Substitutions in a minibinder against a putative pre-16S rRNA nuclease

Target, the putative pre-16S rRNA nuclease of Burkholderia mallei: MSAALSRDATLLAFDYGEKRIGVAVGNLLTRTARALVIVRNLNREHRFKAVGELIAEWKPDALVVGLPLHPDGAPHEMTQRAMRFGNQLNGRFNLPVSWVDERYSSVEARAGLRARGDAADRVDAEAARVILQQYLDGLPDHHEFN

Starting binder, 68 residues: MSREERHRRTLRTLARILFPRAPRSAREAFVGVVRRYSTFEAVARALRLPPEKLRASRRIFDAYRRLQ

Backbone model:
């Protein structure tokens, strides 16, 4: 469980894939998210340099990573890789990381794919936006908790 | 960083999210006008906000006012 986020927290979210990492940016003040870019997942040095530049640019308060699961909930190799990626984000950048179960957002991402007929880059960035929007929608109201 | 400085940074972030294709000067104008005027109607008029941006901009304005 991460520390409480400020009411105006900025977040970056990631859709981790073998070849590409989709990235989205959002803010808790209005619970809005926007697809941002993809990062090519060439090797460890390349991906964390690119992610570091995005973190420096946007100065997020927290990070979000999607967990790709089989439709029946079974984990697979990409699940473990996404978890390692999120743990490395936390360790390298000292920012809290939350995970989002992608099964609940996959219908919306697939609908977006079909509607646009998009290149893989746009699909991956839009998937990250859907992940982030699901996370934002699931947070408590802006009113203070006790 | 002061609370007010943080809130200004948040407005800049939200302007970048809401107006990704606008030039930087237009986004800075959004930030300045939202901070300056006391009603959303004045903000919308000053920025000549297009209809499709009104709802999102009003949410930003109202939320910013609550932070003050």
């Amino acid at each position: 469980m991460s520390a409480a986020l400020s009411r105006d927290a900025t977040l970056l979210a990631f859709d981790y894939g073998e070849k590409r990492i989709g990235v989205a940016v959002g803010n808790l003040l209005t619970r809005t998210a926007r697809a941002l870019v993809i990062v090519r997942n060439l090797n460890r040095e390349h991906r964390f340099k690119a992610v570091g530049e995005l973190i420096a640019e946007w100065k997020p308060d927290a990070l979000v990573v999607g967990l790709p699961l089989h439709p029946d909930g079974a984990p697979h190799e990409m699940t473990q890789r996404a978890m390692r990626f999120g743990n490395q984000l936390n360790g390298r950048f000292n920012l809290p990381v939350s995970w989002v179960d992608e099964r609940y957002s996959s219908v919306e991402a697939r609908a977006g794919l079909r509607a646009r007929g998009d290149a893989a880059d746009r699909v991956d960035a839009e998937a990250a936006r859907v992940i982030l929007q699901q996370y934002l929608d699931g947070l408590p109201d802006h009113h203070e908790f006790n | 960083m002061s609370r007010e400085e943080r809130h200004r940074r948040t407005l800049r972030t939200l302007a970048r999210i809401l107006f990704p294709r606008a030039p930087r000067s237009a986004r800075e104008a959004f930030v300045g006008v939202v901070r300056r005027y006391s009603t959303f109607e004045a903000v919308a008029r000053a920025l000549r906000l297009p209809p499709e941006k009104l709802r999102a901009s009003r949410r930003i304005f109202d939320a910013y006012r609550r932070l003050q």

The site combined a strand surface around target Val25 and Gly26 with loops bearing Asp8, Leu29 and Asp61 and a helix bearing Glu57 and Trp58. Binder helix 1 made most of the starting contacts, while helix 4 rested against target Leu29. All structures and binding outcomes were predicted computationally, and none was measured. Each variant was compared with its template, the best design up to that point.

Variant 1 was p.Thr13Val/p.Pro51Arg. Binder Thr13, in helix 1, lay against target Thr10 and Trp58, whereas Pro51 in helix 4 had no stable contact. The pair was a large predicted loss for binding. Val13 retained only the Trp58 contact, binder Ile17 lost its backbone hydrogen bond to target Arg34, and binder Arg21 approached that same arginine, possibly adding repulsion.

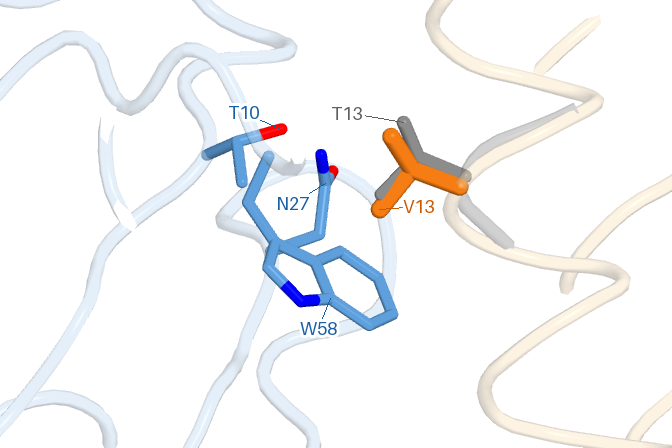
The p.Thr13Val site with target Thr10, Asn27 and Trp58, showing the old side chain in gray, the new in orange and target residues in blue. The close-ups each come from a single predicted structure, whose polar contacts are dashed; a bond that most other predictions lack is treated as absent in the text.

Variant 2, p.Thr13Val/p.Ile60Val, combined the same helix 1 substitution with shortening of Ile60, which grazed target Thr30 from helix 4. According to the structural model, it greatly decreased binding. No reliable binding orientation emerged. The shared substitution suggested a role for the Thr13 hydroxyl, which valine replaces with a methyl group, but neither variant isolated it.

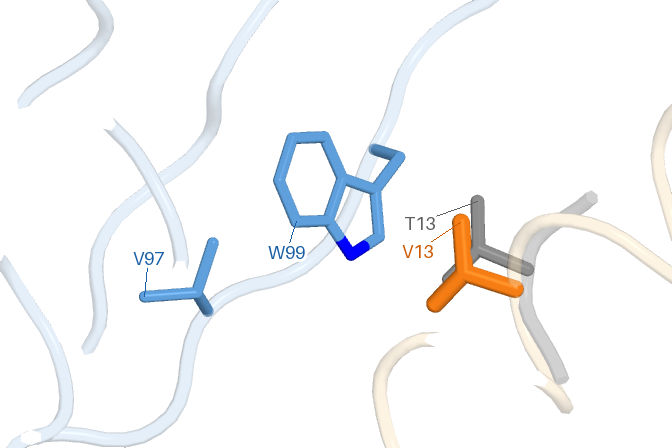
The p.Thr13Val site with target Val97 and Trp99, the old binder overlaid on the new pose.

Variant 3, p.Thr10Ala/p.Arg58Glu, replaced binder Thr10, which lay against target Asp8 and hydrogen-bonded to it, and Arg58, a helix 4 residue without steady contacts. With these substitutions, affinity was expected to fall sharply. The binder could not be placed with confidence, perhaps because alanine cannot supply that hydrogen bond.

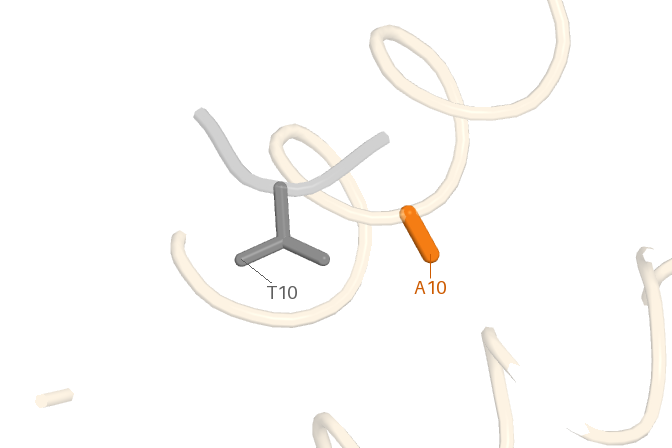
The p.Thr10Ala site, the old binder overlaid on the new pose, with no target residue near enough to draw.

Variant 4, p.Arg59Gln/p.Ile60His, altered helix 4, where both original residues brushed target Thr30 and Arg59 also reached target Thr32. It was predicted to be a much weaker binder than the template. Its placement was uncertain, and such light original contacts did not explain the size of the loss.

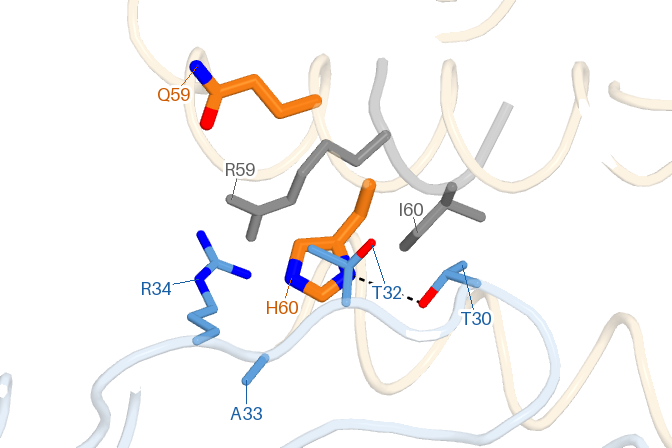
The p.Arg59Gln/p.Ile60His sites with target Thr30, Thr32, Ala33 and Arg34, the old binder overlaid on the new pose.

Variant 5, p.His7Tyr/p.Thr13His, changed binder His7, which skimmed target Asp8, and Thr13, the neighbor of target Thr10 and Trp58. The prediction amounted to a severe loss for binding. No dependable arrangement was found. Histidine may have fitted poorly where threonine had sat, although Tyr7 could also have contributed.

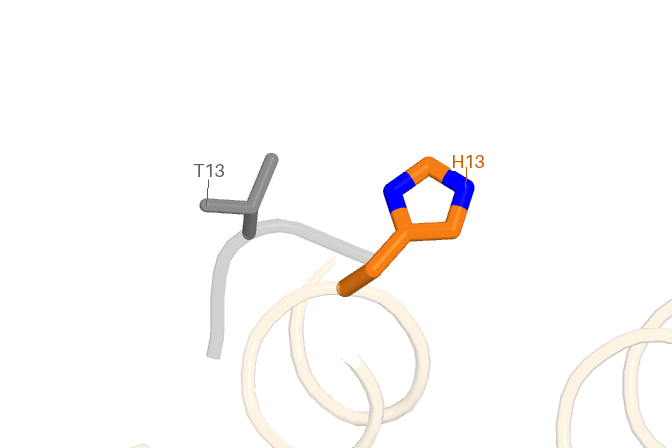
The p.Thr13His site, the old binder overlaid on the new pose, with no target residue near enough to draw.

Variant 6 was p.His7Phe/p.Arg16Lys. In helix 1, His7 lightly touched target Asp8, while Arg16 formed a salt bridge with target Glu57 and leaned on Trp58. According to the model, the pair decreased binding. Phe7 and Lys16 preserved these contacts, and Lys16 added a hydrogen bond to the Glu57 backbone. The cost may have been indirect: despite gains elsewhere, binder Ile17 lost its backbone bond to target Arg34, and binder Leu67 left target Leu29.

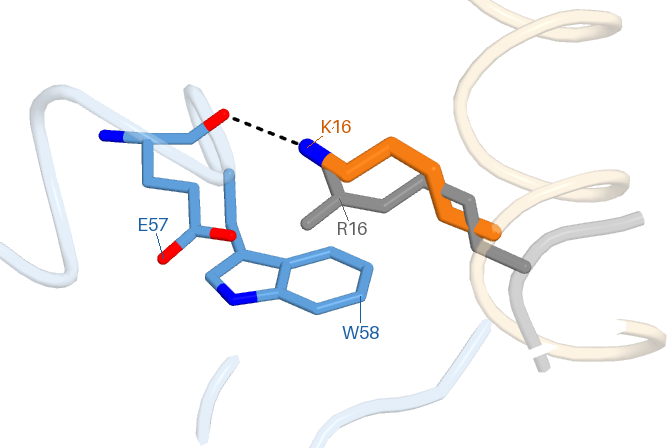
The p.Arg16Lys site with target Glu57 and Trp58.

Variant 7, p.Leu18Glu/p.Arg21Glu, replaced Leu18 of helix 1, in marginal contact with target Arg34, and loop residue Arg21, which had no stable partner. With both in place, affinity was expected to rise, and this design became the template. Glu18 hydrogen-bonded to target Thr32 and made a backbone hydrogen bond to Arg34, while binder Arg59 settled against target Thr30 and Thr32. Removing the leucine or reducing positive charge near Arg34 may have helped, but the effects were not separated.

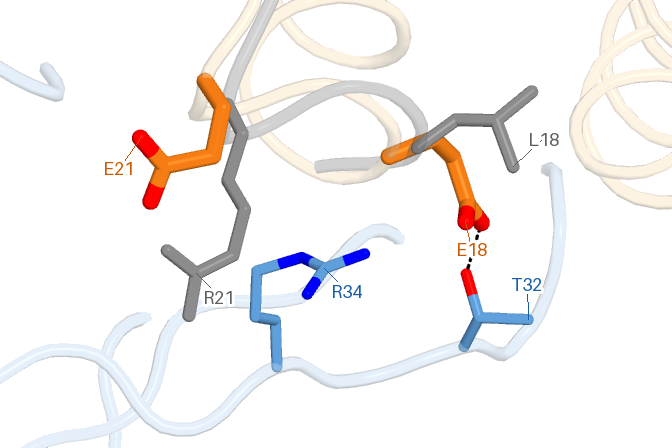
The p.Leu18Glu/p.Arg21Glu sites with target Thr32 and Arg34.

Variant 8, p.Arg6His/p.Leu14Tyr, changed two helix 1 residues: Arg6, salt-bridged to target Asp8, and Leu14, nestled against target Asn27 and Thr30. It was modelled as a far weaker binder than the template. No trustworthy pose resulted. Loss of the charge pair and crowding by tyrosine were both plausible causes.

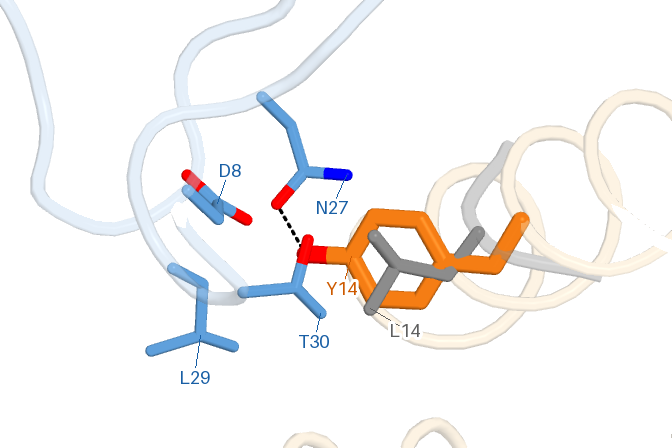
The p.Leu14Tyr site with target Asp8, Asn27, Leu29 and Thr30.

Variant 9 was p.Tyr64Phe/p.Arg66Ile, in helix 4, where Tyr64 grazed target Leu29 and Arg66 hydrogen-bonded to its backbone. The pair was essentially neutral for predicted binding and was not carried forward. Phe64 kept the light contact, and Ile66 made a backbone hydrogen bond to target Arg7, suggesting that neither original side chain was essential.

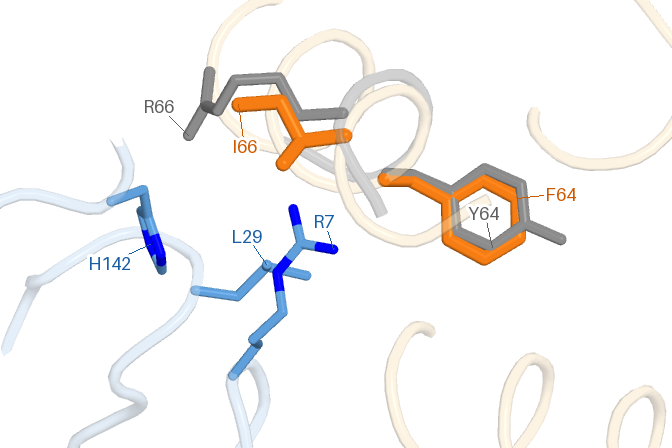
The p.Tyr64Phe/p.Arg66Ile sites with target Arg7, Leu29 and His142.

Variant 10 was p.Thr10Asn/p.Ile17Phe. Binder Thr10 hydrogen-bonded to target Asp8, while Ile17 covered target Val25 and Gly26 and made a backbone bond to Arg34. In the structural model, the substitutions markedly decreased binding. Asn10 bonded instead to the Asp8 backbone and target Asp61. Phe17 contacted target Val25, Thr32, Ala33 and Arg34 but lacked the Gly26 contact and backbone bond. Binder Leu14 also lost its packing, suggesting that the larger side chains displaced helix 1.

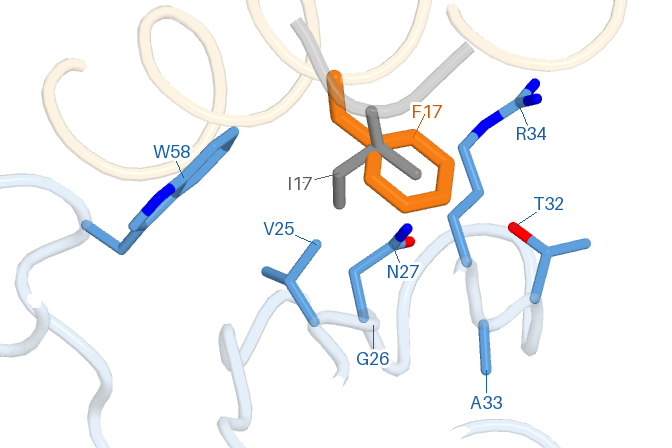
The p.Ile17Phe site with target Val25, Gly26, Asn27, Thr32, Ala33, Arg34 and Trp58.

Variant 11, p.Ala22Leu/p.Val33Ala, altered a binder loop and helix 2 at positions without steady target contacts. A binder carrying both was expected to gain slightly in affinity, and it became the template. Neither new residue engaged the target, so the contacts left the gain unexplained.

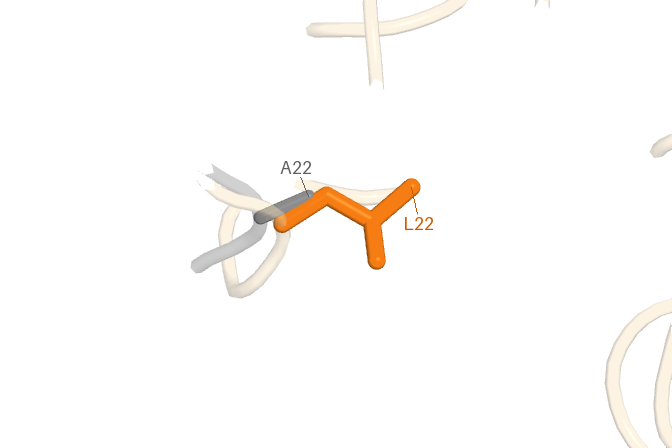
The p.Ala22Leu site, with no target residue near enough to draw.

Variant 12 was p.Glu4Ala/p.Glu18Ala, in helix 1. Glu4 had no persistent contact, whereas Glu18 hydrogen-bonded to target Thr32. The variant was predicted to be a slightly stronger binder than the template and replaced it. Neither alanine contacted the target steadily, so the Glu18 bond appeared dispensable. Alanine's preference for helices may have helped.

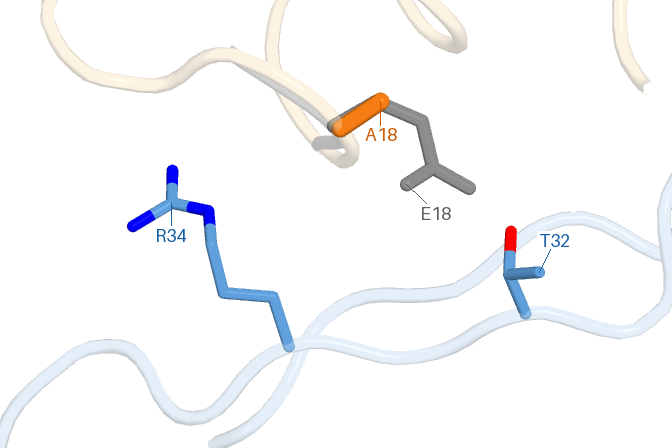
The p.Glu18Ala site with target Thr32 and Arg34.

Variant 13, p.Thr10Ser/p.Ile17Trp, replaced the threonine bonded to target Asp8 and the isoleucine now seated on target Val25, Gly26, Thr32 and Ala33. The computed result was a large loss for binding. The pose was unreliable. Tryptophan was probably too bulky for this surface, although serine's lack of a methyl group could also have mattered.

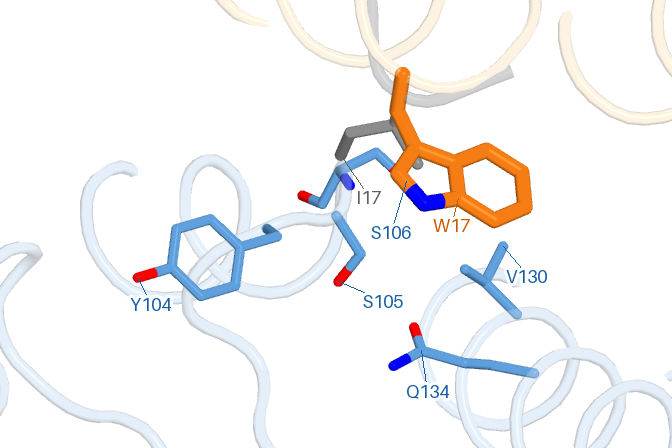
The p.Ile17Trp site with target Tyr104, Ser105, Ser106, Val130 and Gln134, the old binder overlaid on the new pose.

Variant 14, p.Thr10Ala/p.Ala46Arg, changed the same partner of target Asp8 along with Ala46, a helix 3 residue with no stable contact. According to the model, it strongly decreased binding. Ala10 still touched Asp8 but without the hydrogen bond, and Arg46 found no partner. Binder Arg6 and Leu67 stopped packing against Asp8, suggesting a looser hold on that loop.

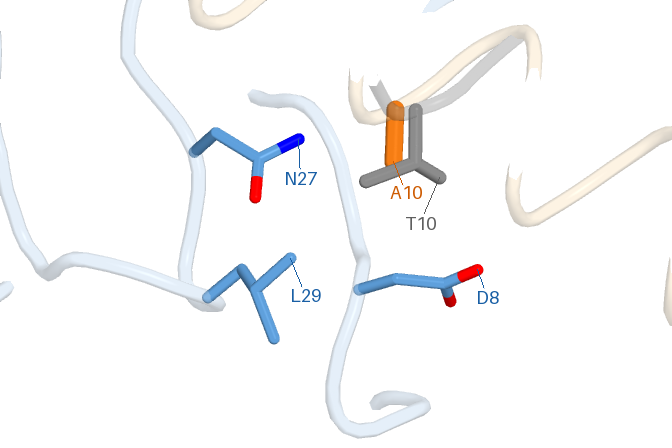
The p.Thr10Ala site with target Asp8, Asn27 and Leu29.

Variant 15, p.Thr10Ala/p.Glu52Gln, again replaced the threonine bonded to target Asp8, this time alongside Glu52, which made no lasting contact from helix 4. With this pair, affinity was expected to fall steeply. Ala10 touched Asp8 without bonding, Gln52 remained unengaged, and binder Arg6 lost its salt bridge to target Asp61. Losses with three different accompanying substitutions implicated p.Thr10Ala, although it was never tested alone.

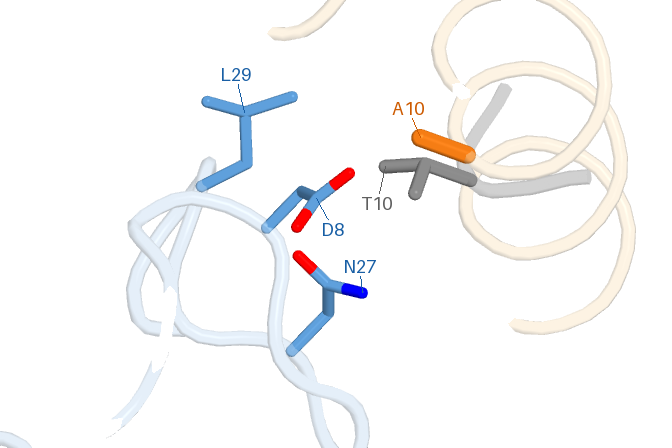
The p.Thr10Ala site in this variant, with target Asp8, Asn27 and Leu29.

The best design was variant 12, which carried p.Glu4Ala/p.Leu18Ala/p.Arg21Glu/p.Ala22Leu/p.Val33Ala relative to the start. Its interface was confidently modelled, and its predicted binding was far better than that of the starting design.

Final sequence: MSRAERHRRTLRTLARIAFPELPRSAREAFVGAVRRYSTFEAVARALRLPPEKLRASRRIFDAYRRLQ

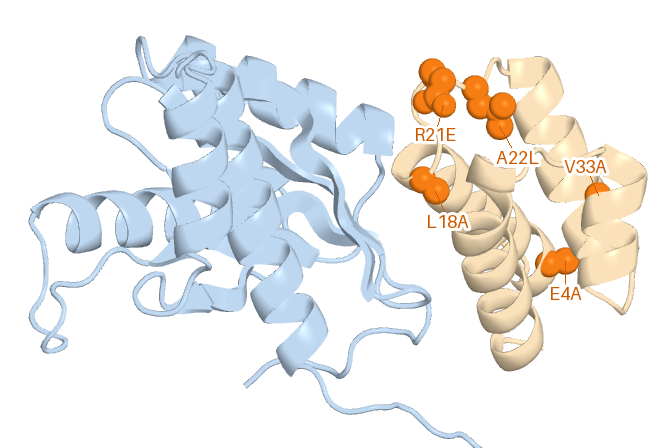
The final complex, with the target in pale blue, the binder in pale orange and side chains that differ from the start as orange spheres.

Overall, the predictions favored preserving the binding face of helix 1. At its polar end, this meant a positive Arg6 for target Asp8 and Asp61 and a small, hydrogen-bonding Thr10 for Asp8. Farther along, it meant a compact Thr13 against target Thr10 and Trp58, and a long, positive Arg16 for target Glu57 and Trp58. Aliphatic side chains suited binder positions 14 and 17, with leucine against target Asn27 and Thr30 and isoleucine over Val25 and Gly26, its backbone bonded to Arg34. Helix 4 added support through Arg59 on target Thr30 and Thr32, and through Ala63 and Leu67 on target Leu29.

With the caveat that all substitutions were paired, the predictions disfavored aromatic residues at binder positions 14 and 17, replacement of Arg6, Thr10 or Thr13, and the joint changes at 7 and 16 or at 59 and 60. The predicted gains came from the edge of the interface and beyond it, with the central side chains left intact.